The target was 2-hydroxychromene-2-carboxylate isomerase from Alphaproteobacteria, possibly a single domain of the full enzyme. The site was a composite surface, built from several loops and the helices beside them, and the binder was an 86-residue miniprotein with both helices and strands. Every structure and every change in binding described here was predicted by a computational model, not observed in an experiment.

Target sequence: MNKLPVWVFFNFRSPYCYLISKNLFTLCDDFDIEFVWRPLGGWTGRSPPERAKHKLPIARQDVARWCKRMNIPMNPPPITTDPTRAAAASFYAEQEGRLKEYIIETMKLEWSEGVDIGQTDAIETIAQLVGLDKTSLVAAADSADNHEKLTASAQDAEKMNVIGVPTLVIEDQIFWGNDRLDFVREELQARGAAKP

Starting binder: REFSDEEAYELLVGIMRLFDRVIEILGVKYVTPLFDLPGVGKSVSDLIALLKKDPDAVATVEIFYAGEDGFKKVPVKVSAAELARL

Modelled complex:
């Protein structure tokens, strides 16, 4: 095996995953790595509802500060947005070699444009934006096999002590947060993964 | 659909509590629901819209989980009455 695996635990509902989506793939540009894609559904790792109600305004303030610094829009999706269908469909996008574009355009549609990415018309829009067949992407979003893969991603997160998103894992090193990419780059450099 | 965030959130919380009960009964850590709901829609937002429009509506959501002998699925009924019992 020539490429160092980097596990990526990601949740399409998370505004922090929106933030990291802007720079995540620069790792692939600079380092000889392969992402092990582990998307989570919207019903994995949830806070109890009463705690979540208090955390949402705080997270919204924090993400707004990041968006201002990064000069990117923030237009939150409806509060009922469930990322599970988009996460299930991402396995088809990965199969078709479009995972990078899929992640970037889905998170932009959701967090820059305020779209409920759980809706079929949103998934069809994503297919058009990234050059995938609309019928196939929608079928992937509703595929029982892909929902099994989401369950498997959640099991992998548990086994690897991943408790939040976005999280990257390089062997025994766990990097949790949208703002840990500089440390990820240092680790990849130390492991000799930099491209010539 | 443009619902008030508070009304939609209350229904979402009810669904979350229902699925937490399912998790407890199944003895697992988490579940993955599939909202492919014939005659209703394809998302939890479609389910929430249905429950707001029709308090007598019942939808069946397929729940995926990791059992002792592999990945499994179980149907779960969702209705205003079921949510009220939680």
């Amino acid at each position: 095996m020539n490429k160092l695996p980097v596990w990526v635990f990601f949740n399409f509902r998370s505004p922090y995953c929106y933030l990291i989506s802007k720079n995540l793939f620069t790792l692939c540009d600079d380092f000889d790595i392969e992402f092990v894609w582990r998307p989570l559904g919207g019903w994995t790792g949830r806070s109890p509802p009463e705690r979540a109600k208090h955390k949402l305004p705080i997270a919204r303030q924090d993400v707004a500060r990041w968006c201002k610094r990064m000069n990117i829009p923030m237009n939150p999706p409806p509060i009922t947005t469930d990322p599970t269908r988009a996460a299930a469909a991402s396995f088809y996008a990965e199969q078709e070699g479009r995972l990078k574009e899929y992640i970037i355009e889905t998170m932009k549609l959701e967090w820059s444009e305020g779209v409920d990415i759980g809706q079929t018309d949103a998934i069809e829009t994503i297919a058009q934006l990234v050059g995938l067949d609309k019928t196939s992407l929608v079928a992937a979003a509703d595929s029982a096999d892909n929902h099994e893969k989401l369950t498997a991603s959640a099991q992998d997160a548990e086994k690897m002590n991943v408790i939040g998103v976005p999280t990257l894992v390089i062997e025994d090193q766990i990097f949790w947060g949208n703002d840990r990419l500089d440390f990820v780059r240092e680790e990849l450099q130390a492991r000799g993964a930099a491209k010539p | 659909r443009e619902f008030s965030d508070e009304e939609a959130y209350e229904l979402l919380v009810g669904i979350m509590r229902l699925f937490d009960r399912v998790i407890e009964i199944l003895g697992v850590k988490y579940v993955t629901p599939l909202f492919d709901l014939p005659g209703v829609g394809k998302s939890v937002s479609d389910l929430i819209a249905l429950l707001k429009k029709d308090p007598d509506a019942v939808a069946t959501v397929e729940i995926f989980y990791a059992g002792e002998d592999g990945f499994k699925k179980v149907p779960v009924k969702v209705s205003a009455a079921e949510l009220a019992r939680l």

In the starting model, the binder's first helix lay across target W43, P49 and I79. The start of its second helix and the preceding loop met target T80, D82, R85 and D142, while its strands faced the target helix bearing H147, T151 and Q155. Each variant was made from the best design up to that point, the template, and compared with it.

Carrying V44L, the binder was predicted to form a far stronger interaction with the target than the starting design did. At the beginning of the second helix, the valine had touched target W43 and D82; the leucine kept D82 and left W43. The first helix also settled differently: binder R1 reached target P78, D5 hydrogen-bonded to the backbone of target I79, and L12 moved from W43 to I79. Binder F35 lost W43 as well. The longer hydrophobic side chain may have seated the binder more favorably against the target loop around I79. This variant became the template.

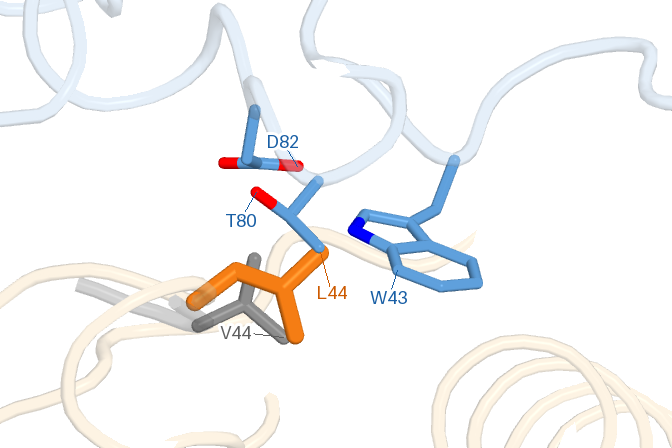
V44L with target W43, T80 and D82; the old side chain is gray, the new one orange and the target's residues blue. These views use one predicted model apiece and draw its polar contacts as dashes; the text follows the consensus of the predictions, so the two can differ.

L34R improved predicted binding. On the first strand, the leucine had rested against target D142 and H147. The arginine retained both and added a hydrogen bond to the backbone of D142. A long side chain with a hydrogen-bond donor at its tip plausibly suited this polar edge, although the contacts alone could not establish the cause. The swap was kept, making the template V44L/L34R.

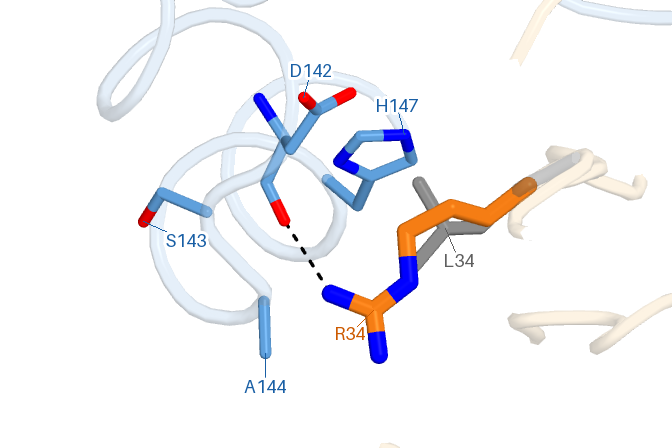
L34R with target D142, S143, A144 and H147.

K42Y greatly weakened modelled binding to the target. The lysine, in the loop before the second helix, had lain along target R85 and formed a salt bridge with target D142. Tyrosine touched both but had no charge to offer, which probably accounted for part of the loss. Farther away, binder M16 picked up target R46, while D5 lost its hold on target P78 and I79, including the backbone hydrogen bond.

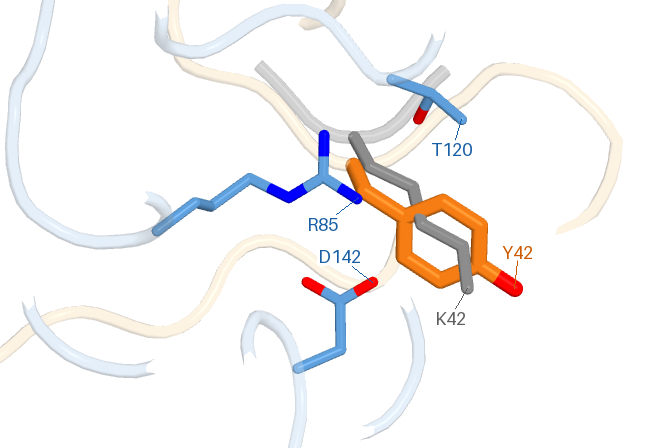
K42Y with target R85, T120 and D142.

With L44N, the computed interaction was much weaker than the template's. In the template, the leucine sat against target T80 and D82. Asparagine hydrogen-bonded to the backbone of both, and elsewhere binder Y9 gained target K53 and L12 returned to W43, but the D5 contacts disappeared. New hydrogen bonds need not be a net gain, since polar groups must give up water to make them, and here they seemed a poor exchange for the leucine's nonpolar surface.

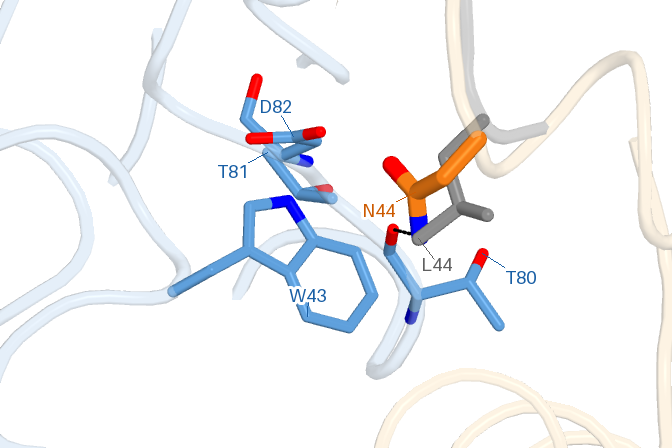
L44N with target W43, T80, T81 and D82.

S43V sharply weakened predicted binding. The binder's serine, just ahead of the second helix, had been nestled against target G118. The variant could not be placed on the target with confidence, so there were no new contacts to interpret. A branched side chain may have been too bulky there, or the hydroxyl may have been needed to cap the helix, a common job for serine.

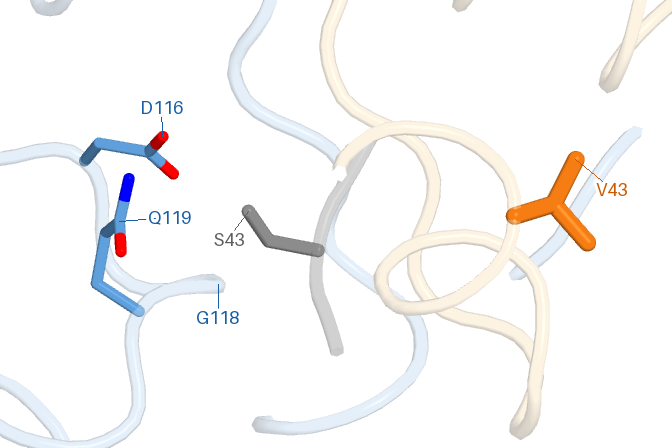
S43V laid onto the template's pose, with target D116, G118 and Q119.

S43N also weakened binding to the target in the model, though less severely. Asparagine stayed against target G118 and added a hydrogen bond to its backbone, yet binder D5 again came away from target P78 and I79. Both replacements were larger than serine, suggesting a tight spot where a polar side chain softened the penalty without removing it. The serine stayed.

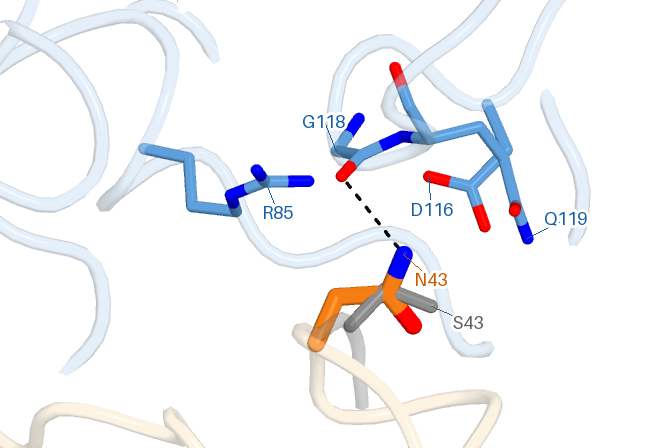
S43N with target R85, D116, G118 and Q119.

The binder carrying K42F was predicted to interact far more weakly than the template. Phenylalanine only grazed target R85, the salt bridge to target D142 was gone, and so were the D5 contacts. An aromatic ring had now fared badly here with or without a hydroxyl, which pointed to a preference for a flexible, positively charged side chain.

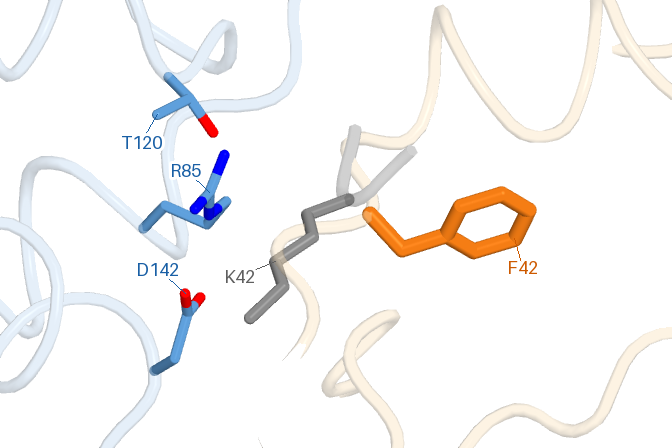
K42F with target R85, T120 and D142.

Y30A had essentially no effect on predicted binding. From the loop before the first strand, the tyrosine had hydrogen-bonded to the backbone of target G41 and touched target T44, T151 and A154. Alanine kept only T44, and binder F35 lost target D82. The contacts did not explain why so much could be removed at so little cost. With nothing gained, the template kept its tyrosine.

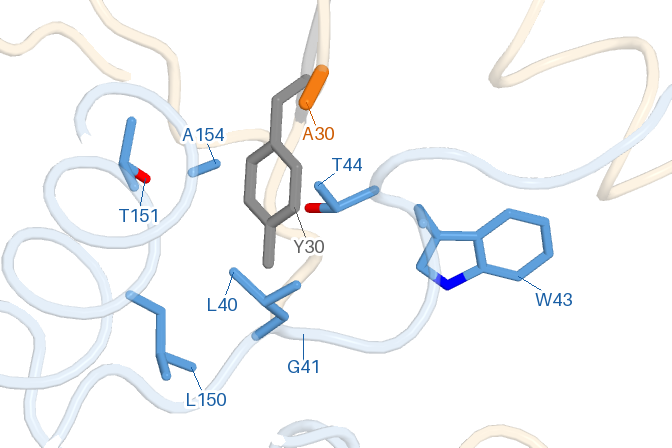
Y30A with target L40, G41, W43, T44, L150, T151 and A154.

I15T greatly weakened computed binding to the target. This first-helix isoleucine had only brushed target W43, and threonine made no consistent contact at all. Binder Y9 gained target K53, while D5 lost P78 and I79. So marginal a direct contact could hardly account for the drop; more likely the isoleucine supported the binder's own fold or the placement of the helix, which a smaller, polar residue would do less well.

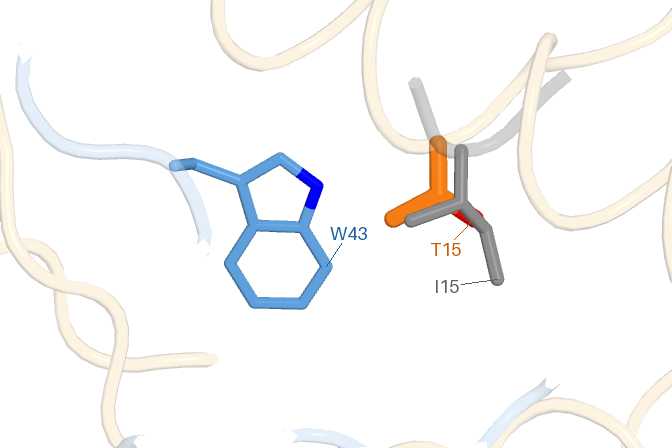
I15T with target W43.

Carrying Y30L, the binder formed a much weaker modelled interaction than the template. Leucine retained target T151 and A154 but gave up T44 and the hydrogen bond to G41, and the D5 contacts were lost. That hydrogen bond was unlikely to be the explanation, because alanine had also lacked it. Tyrosine and alanine both touched target T44 and left the D5 contacts intact, so leucine's shape may have nudged the binder out of position.

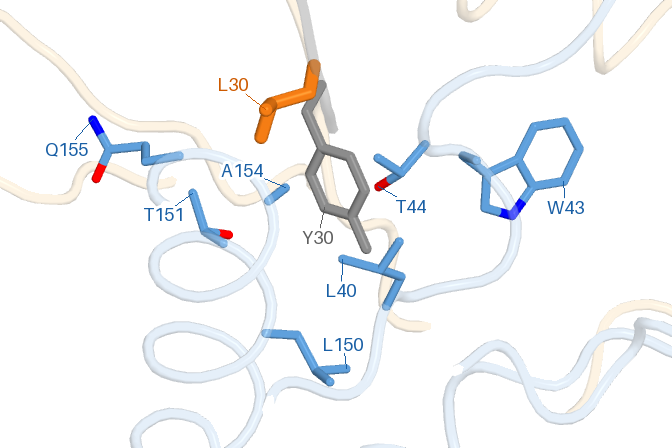
Y30L with target L40, W43, T44, L150, T151, A154 and Q155.

R34V made no appreciable difference to predicted binding. Valine touched target H147 but neither reached D142 nor hydrogen-bonded to it. Binder K42 also lost its salt bridge, T32 lost target H147, and D5 lost P78 while keeping I79. This qualified the earlier readings, since neither the arginine's hydrogen bond nor the lysine's salt bridge was indispensable. Why valine matched arginine when leucine had not was unclear from the contacts. Arginine remained in the template.

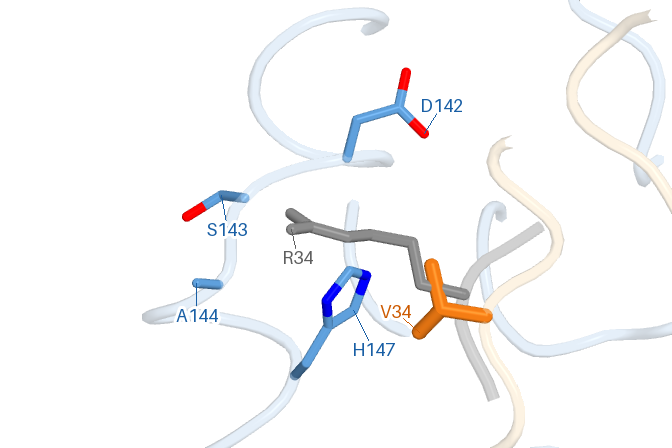
R34V with target D142, S143, A144 and H147.

A66I was predicted to weaken binding to the target. On the second strand, the alanine had touched target Q155, and isoleucine added T151, but binder D5 lost P78 and I79. Extra bulk against the target helix may have tilted the binder enough to loosen a distant part of the interface.

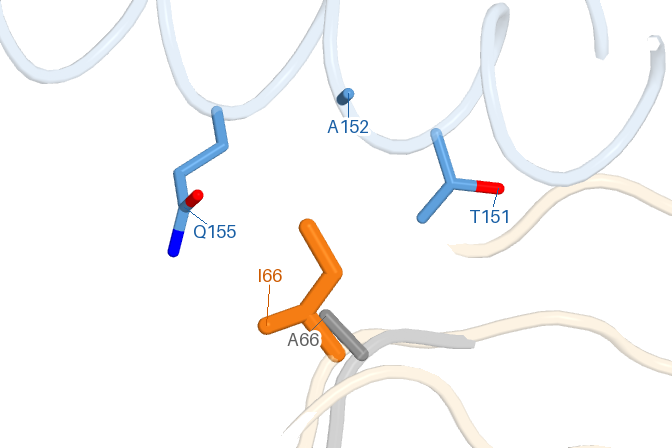
A66I with target T151, A152 and Q155.

With L44T, the computed interaction fell below the template's, though not as far as with asparagine. Threonine, shaped much like the original valine, returned to target W43 and hydrogen-bonded to D82, but lacked the leucine's contact with T80. The D5 contacts went too. Of the residues tried here, only leucine came with the D5 hydrogen bond, and its length and hydrophobicity both appeared to matter.

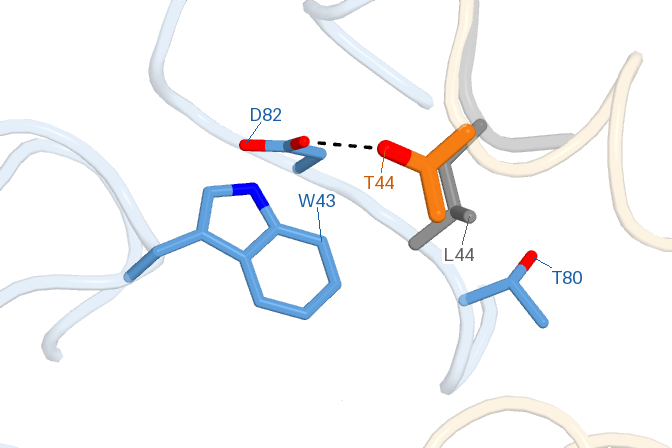
L44T with target W43, T80 and D82.

F71A left predicted binding about where it was. On the third strand, the phenylalanine had covered target E148, T151 and A152, and alanine still reached the first two. Binder T32 exchanged target H147 for G41. The ring seemed to contribute little on this largely polar helix face, but removing it brought no benefit, and the swap was not kept.

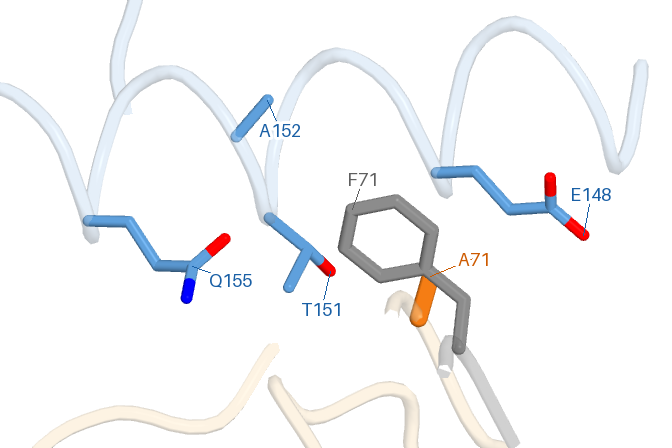
F71A with target E148, T151, A152 and Q155.

Y9F strengthened modelled binding to the target. In the first helix, the tyrosine had leaned on target I79; phenylalanine kept that contact and added K53. Elsewhere, binder I23 gained target T44, and T32 gained target G42 and traded its packing against H147 for a hydrogen bond. Binder R34 lost H147, and S43 lost G118. Without its hydroxyl, the ring may have fitted better between the isoleucine and the aliphatic part of the lysine, though the other adjustments could have contributed. The swap was kept.

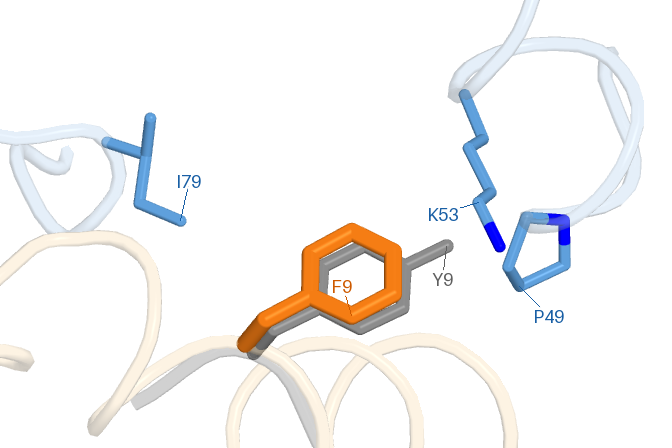
Y9F with target P49, K53 and I79.

The best design overall was therefore Y9F/L34R/V44L, with a confidently modelled interface and predicted binding far stronger than that of the starting binder.

Final binder: REFSDEEAFELLVGIMRLFDRVIEILGVKYVTPRFDLPGVGKSLSDLIALLKKDPDAVATVEIFYAGEDGFKKVPVKVSAAELARL

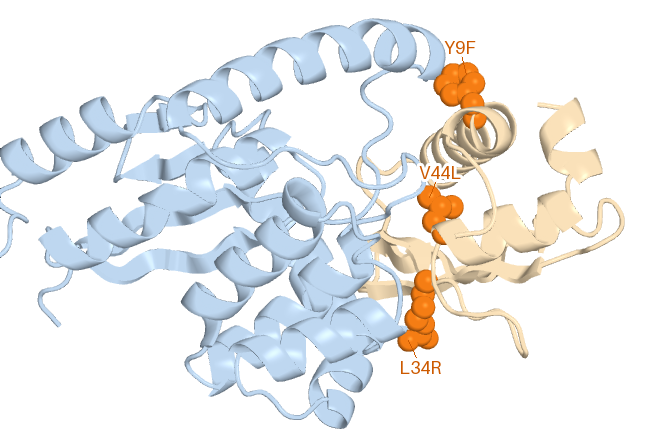
The final complex, with the target in pale blue, the binder in pale orange and the side chains that differ from the start as orange spheres.

Taken together, the predictions favored leucine at binder position 44, against target T80 and D82, and phenylalanine at 9, against target K53 and I79. They also favored a first helix seated so that D5 could hydrogen-bond to the I79 backbone. That bond vanished in every weaker variant that could be placed confidently, though it may have been a sign of good seating rather than its cause. Binder M16, F19 and I23 supplied hydrophobic cover for target W43 in the final model, but were never varied. Near the target's charged R85 and D142, the model preferred lysine at binder position 42 and arginine or valine over leucine at 34, with a small serine at 43, isoleucine retained at 15 and alanine at 66.

Positions 30 and 71 tolerated alanine despite the contacts made by their rings. The swaps to avoid, by these predictions, were aromatics at 42, polar residues at 15 or 44, larger side chains at 43 or 66, and leucine at 30. An added local hydrogen bond or contact did not pay off when the binder lost its seat against target I79.